The antibody Fv covered a patch of UPF0102 protein ELI_05985 from Erythrobacter litoralis where helices, a loop and a neighboring strand presented aromatic side chains among charged ones. All structures and binding outcomes here were computed from modelled interfaces, not measured.

Target sequence: MKRQIAERSGRDGERRAALWLRAKGWSILAQRVKTPRGEIDLVAKRGKLVAFVEVKWRKTRAELDHAIDEYRLSRVAAAAEAIAHDYAQDGEDYRIDVILLAPGSFPRHIANAWQP

Starting design: VH: QVQLVQSGAEVKKPGSSVKVSCKASGGNSLKYVINWVRQAPGQGLEWMGGIFIILDWANYAQKFQGRVTITADKSTSTAYMELSSLRSEDTAVYYCARAEEELIDQEAVLGVWGQGTTVTVSS VL: QSVLTQPPSASGTPGQRVTISCSGSSSNLRGYIINWYQQLPGTAPKLLIYDNNKRPSGVPDRFSGSKSGTSASLAISGLQSEDEADYYCAASKITSPILVFGGGIKLTVL

The predicted pose of the binder on its target:
């Protein structure tokens, strides 16, 4: 019961993140992409820029303060690198973005969240 | 060239409401968060809230929750801020602001500002 | 909630370098993004620095920003008379769209 509720909340967060990105002019190329290095929540493209997006949803803004994890971002970056050639062609760039969501607030979008 | 043009100055009595408009032109402001920031005489800047126009998603500063309503009209690219139960300490200049086009993904960075609307609350 | 503190005033002479500070009153600024705004008398604020240390197009490189530990700084080199204005730091948590402004500092150019 609680596990099913948590999974629905995660899908709702990804859906809201996709709506935010589309409204900002991004095309959603893929969702929940499995790679040898992990799963990527969203892949989006705007012009010549590809964003590999990590989506974090929490019940409160305060819980979001603990949602960003350098280790988790490093794993997302590794997963993105493994598949970047499928989405970002020659002359195109990619980056890692994070979208943070909580009830009663529009998203916080963190562009270029991973810079090794 | 995006511009944010606000409605004119208003003089209000305590206990009344004011509704300030912010019309965007010269760009597609529908895909930006329009923020409202006020400044009382001799005081600093204070964020009140904002609206993501295209999805009609609003967020409010805790201090103003329950007194402020932020809305938008997509057909005219206009945002509105309504403040109710006015008091003398609500006398301020009210600004709308949004991100510059190159910073569309950083909605908290306010590069484009309206000219401001003076609201005076006096008996 | 973090309250940003700025001194109420500062002064300098033309050509001088001045530094304007902004500090968190009860915590460090880790997890915050700092922006800086200039406000000339009777006008709307103007963005000078975003993302701690980046300049938007049209802002001269004599304006620079930095952030460390418990404070953020705006440096103005080659001070000019037109730099006389109010300067605000603004913070947002990386995790929140909520904006908090410092109290502002009036810079006088003598």

Numbering runs sequentially along each chain, without an antibody scheme. At the start, heavy-chain CDR-H2 lay across target helix residues W20 and A23 and loop residue F106, while CDR-H3 reached the target's basic K24, R46 and R95. Light-chain CDR-L3 spanned target D65 and R108. This design was the first template, meaning the best design so far, on which each trial was built and against which it was judged.

## Trial 1: Aromatics and a valine

Heavy-chain N59Y+I104W with light-chain K93Y+T95V left predicted binding about the same. Heavy-chain Y59 gained a hydrogen bond to target R16, and W104 reached target W26 and R46. The light-chain edits gave up a salt bridge and a hydrogen bond to target D65. Gains and losses may have cancelled, and the template stayed.

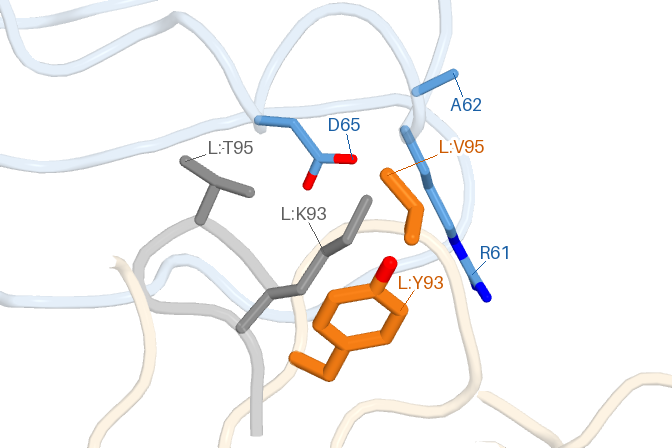
Light-chain T95V+K93Y near target R61, A62 and D65, with old side chains gray, new ones orange and target residues blue. The close-ups each come from a single predicted structure, whose polar contacts are dashed; some don't hold up in repeat predictions, and the text doesn't count them.

## Trial 2: Exchanging charged and nonpolar residues

Heavy-chain E107F with light-chain I94E gave a much poorer predicted binder. Heavy-chain F107 touched target W20, F106 and R108. Light-chain E94 lost the backbone hydrogen bond to target R108 and sat against target L100 and I110. Burying a carboxylate among nonpolar groups was plausibly costly, though neither edit was tested alone.

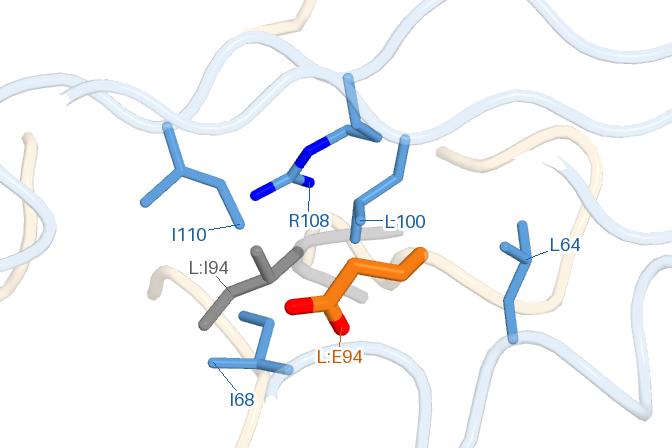
Light-chain I94E with target L100, R108 and I110.

## Trial 3: Longer side chains

With heavy-chain G50L+L55M+D105E and light-chain T95Q, the modelled interface deteriorated sharply. In the template, heavy-chain L55 had rested on target L19 and A23, D105 had paired with target R46 and R95, and light-chain T95 had hydrogen-bonded to target D65. The variant could not be placed reliably, so its contacts offered no explanation.

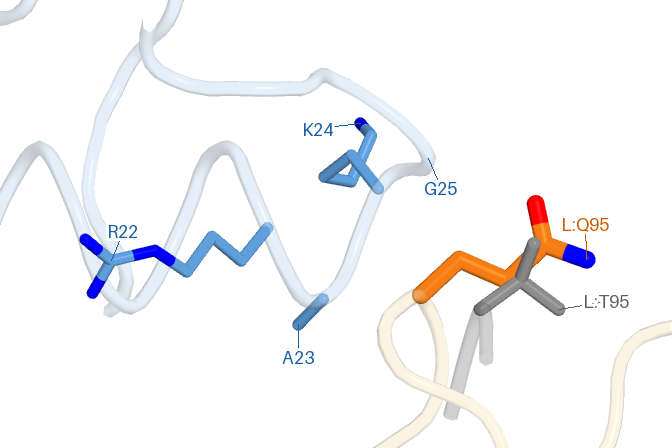
Light-chain T95Q with target R22, A23, K24 and G25.

## Trial 4: Heavy-chain position 59

Heavy-chain N59L alone weakened the modelled interaction. Like asparagine, leucine lay against target S105 and F106, and it added G104. Elsewhere, heavy-chain D105 lost touch with target R95 and H109. This target loop offers polar backbone groups, which may have suited an amide better than a purely nonpolar side chain.

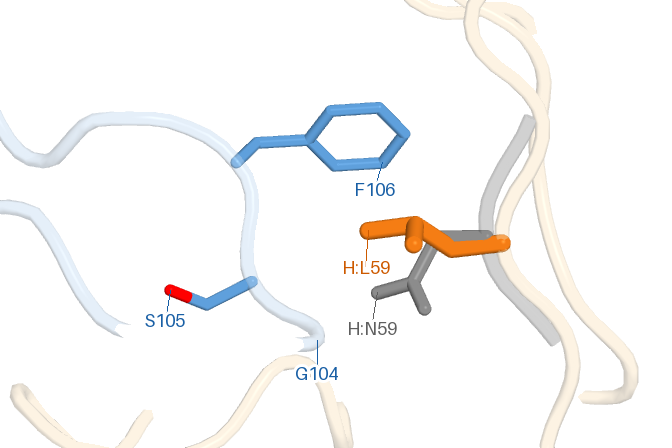
Heavy-chain N59L beside target G104, S105 and F106.

## Trial 5: Light-chain position 93

Light-chain K93Y alone produced a better predicted binder and became the template. Tyrosine surrendered the salt bridge to target D65 but still leaned on that residue, and its backbone gained a hydrogen bond to target R108. Heavy-chain N59 also bonded to the backbone of target S105. Better seating of the loops apparently outweighed the lost charge pair, a benefit hidden among the other edits of trial 1.

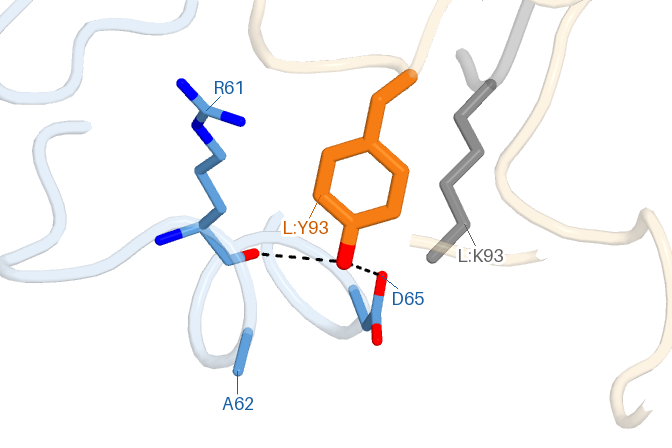
Light-chain K93Y with target R61, A62 and D65.

## Trial 6: Leucine and methionine

The modelled interface deteriorated with heavy-chain N59L+D105M. Leucine could not keep the hydrogen bond to target S105. Methionine traded the salt bridge with target R46 for packing against target W20, K24 and W26, and the binder shifted. The added nonpolar contact probably failed to repay the lost polar bonds.

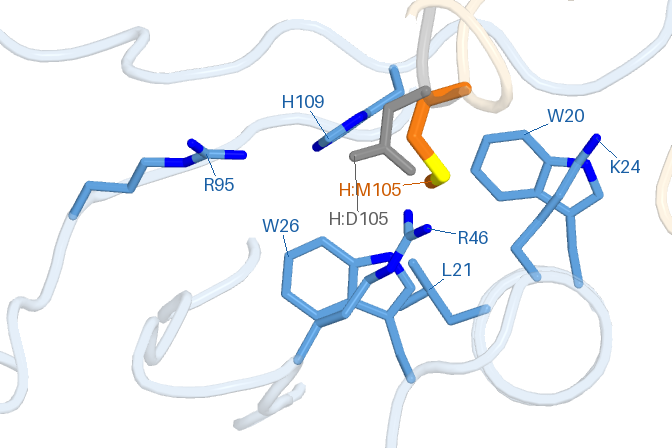
Heavy-chain D105M among target W20, K24, W26, R46 and H109.

## Trial 7: Threonine and arginine

Heavy-chain N59T with light-chain Y93R was a poorer predicted binder. Threonine bonded to the backbone of target F106 instead of S105. Arginine only grazed target D65 and R108, losing the backbone bond without forming a salt bridge. That loss was a plausible cause, although the edits were not separated.

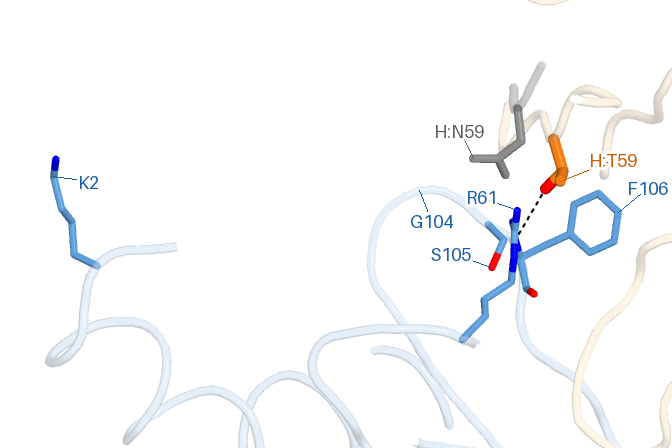
Heavy-chain N59T near target G104, S105 and F106.

## Trial 8: CDR-H2 and CDR-L3

Heavy-chain A58T with light-chain I98N improved the modelled interface, and both edits were carried forward. Light-chain I98 had touched target R61; in a shifted pose, N98 lay against target S105 and F106 and hydrogen-bonded to the F106 backbone. Heavy-chain position 58 scarcely met the target before or after. The contacts pointed toward the asparagine, but an indirect effect of the threonine remained possible.

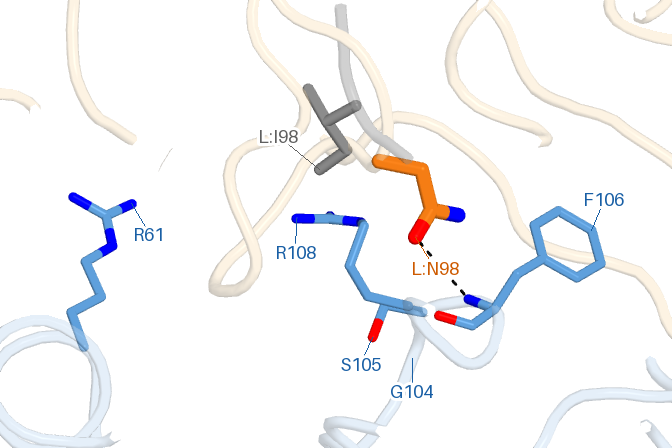
Light-chain I98N with target R61, S105 and F106.

## Trial 9: Edits across both chains

Predicted binding held roughly level with heavy-chain F52L+E107D and light-chain I33T+P97T, so the template was retained. Heavy-chain F52 had covered target W20, A23, K24 and F106, whereas leucine made only glancing contact. Heavy-chain D107 kept the salt bridge to target K24 and hydrogen-bonded to W20. Neither light-chain threonine engaged firmly. The binder moved, and new bonds to target R108 and H109 may have offset the lost packing.

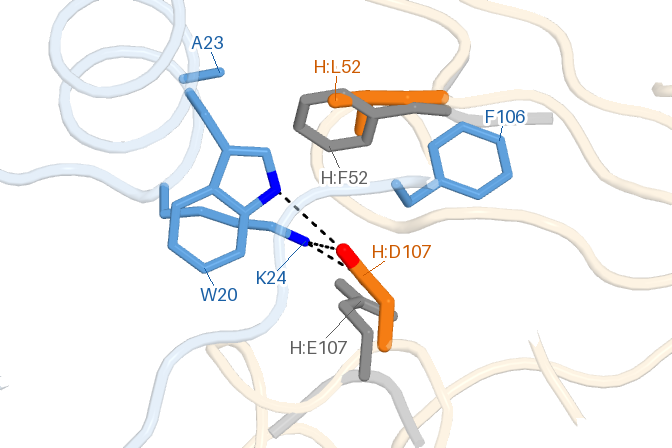
Heavy-chain F52L+E107D with target W20, A23, K24 and F106.

## Trial 10: CDR-H1 and CDR-H2

Heavy-chain K31S+F52L made little difference to the modelled interaction and was not kept. Leucine touched only target W20 and P107. Serine settled against target A23 and K24, with its backbone bond moving from K24 to W20. As the pose changed, heavy-chain I54 reached target L19 and W20, perhaps compensating for the missing ring.

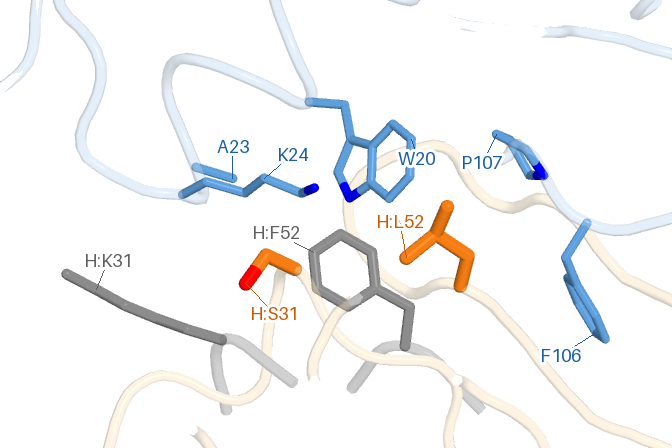
Heavy-chain K31S+F52L near target W20, A23, K24 and P107.

## Trial 11: CDR-H2 and CDR-L1

The modelled interaction got weaker with heavy-chain F52L and light-chain G31R. Arginine formed a hydrogen bond to the backbone of target D65, but leucine retained only target W20 from the phenylalanine's partners. Hydrogen bonds from heavy-chain I104 to target K24 and light-chain N98 to target F106 also disappeared. Here the reduced packing seemed to lack sufficient compensation.

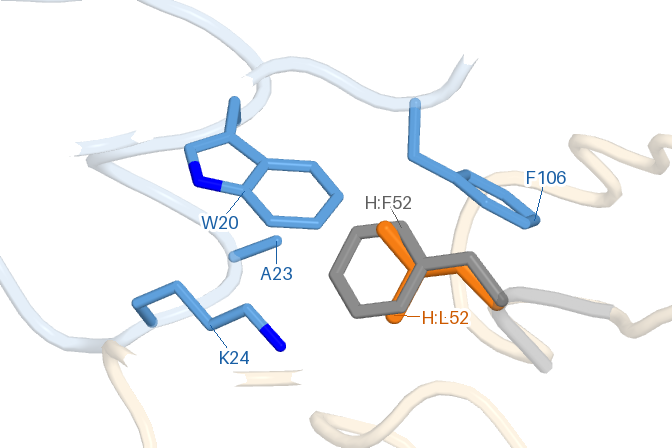
Heavy-chain F52L with target W20, A23, K24 and F106.

## Trial 12: Light-chain position 92

Light-chain S92V gave a comparable predicted binder, leaving the template unchanged. Valine rested on target R108 as serine had, suggesting that the hydroxyl was dispensable in this setting. Elsewhere, the light chain gained contacts with target R61 while its N98 let go of target F106.

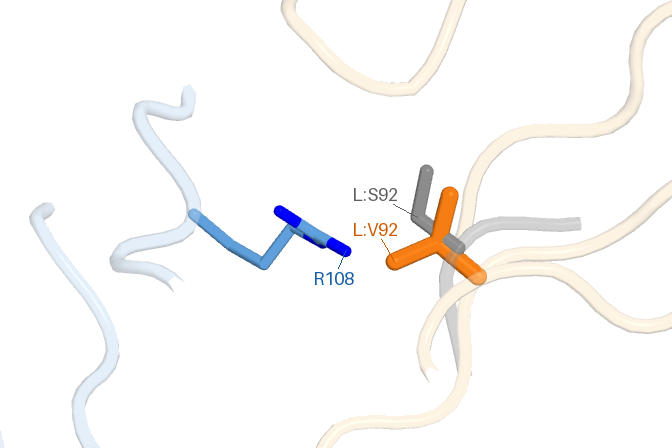
Light-chain S92V beside target R108.

## Trial 13: Polar side chains in both chains

Heavy-chain K31S+E107D with light-chain G31R+P97T strengthened the modelled interaction and became the template. Light-chain P97 had lacked a stable contact, but T97 hydrogen-bonded to target S105 and the F106 backbone and packed against F106 and R108. Heavy-chain S31 and light-chain R31 bonded to the backbones of target A23 and D65, respectively. Heavy-chain D107 preserved the salt bridge to target K24.

Each edit had appeared earlier without a gain, always alongside heavy-chain F52L. Keeping the phenylalanine may have let the polar contacts pay off, but no single edit could be credited.

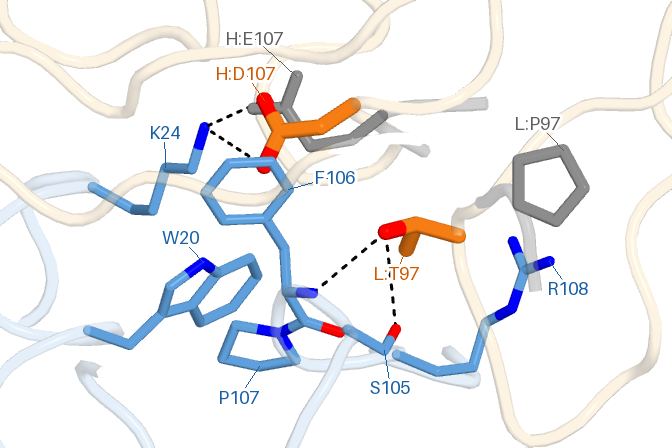
Light-chain P97T and heavy-chain E107D with target W20, K24, S105, F106 and R108.

## Trial 14: CDR-H3 and CDR-L3

Heavy-chain I104M with light-chain Y93K+T95S+T97P yielded a poorer predicted binder. Methionine kept the contacts with target K24 and added R46. In the light chain, K93 regained the salt bridge to target D65 but lost the backbone bond to R108, and S95 no longer reached target I68. Proline, lacking both a hydroxyl and a backbone NH, lost the bonds to target S105 and F106. These light-chain losses were the likeliest cause.

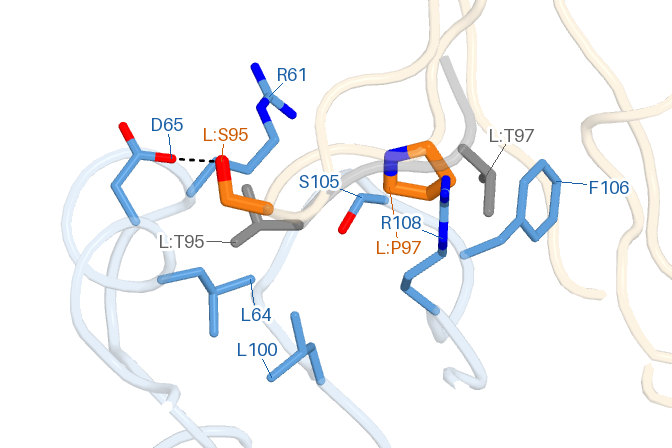
Light-chain T95S+T97P with target L64, D65, S105, F106 and R108.

## The resulting design

The best design came from trial 13 and was a far better predicted binder than the start. It carried heavy-chain K31S+A58T+E107D and light-chain G31R+K93Y+P97T+I98N.

Final sequence: VH: QVQLVQSGAEVKKPGSSVKVSCKASGGNSLSYVINWVRQAPGQGLEWMGGIFIILDWTNYAQKFQGRVTITADKSTSTAYMELSSLRSEDTAVYYCARAEEELIDQDAVLGVWGQGTTVTVSS VL: QSVLTQPPSASGTPGQRVTISCSGSSSNLRRYIINWYQQLPGTAPKLLIYDNNKRPSGVPDRFSGSKSGTSASLAISGLQSEDEADYYCAASYITSTNLVFGGGIKLTVL

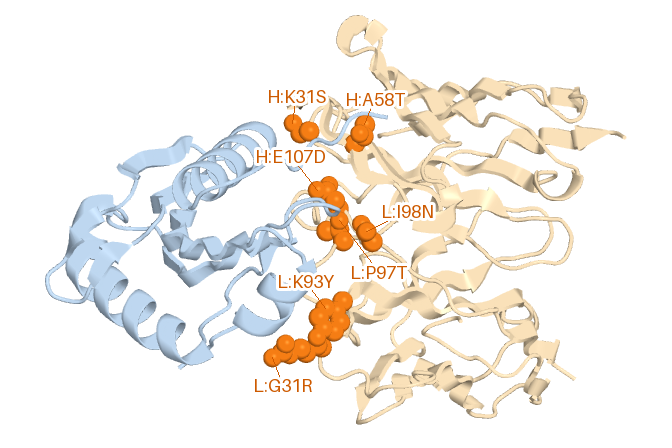
The whole final complex, with the target pale blue, the binder pale orange and side chains that differ from the start as orange spheres.

## What this target wants

The predictions favored a nonpolar heavy-chain patch of F52, I54, L55 and W57 over the target helix around W20 and A23, with the ring at 52 also reaching target F106. Beside it, they favored acidic heavy-chain residues at 105 and 107, facing target R46 and K24.

Along target G104 to F106, the preferred designs placed small hydrogen-bonding side chains: heavy-chain N59 and light-chain T97 and N98. Around target D65, R108 and I110, they used light-chain Y93, nonpolar I94 and hydroxyl-bearing T95. Heavy-chain S31 and light-chain R31 added bonds to the target backbone. Only the tyrosine's predicted benefit was isolated by a single edit.

The predictions disfavored leucine at heavy-chain 59 and lysine in place of light-chain Y93. More tentatively, because the evidence came from combined edits, they argued against arginine at light-chain 93, an acid at light-chain 94, proline at light-chain 97, and removing either the charge at heavy-chain 105 or the ring at heavy-chain 52.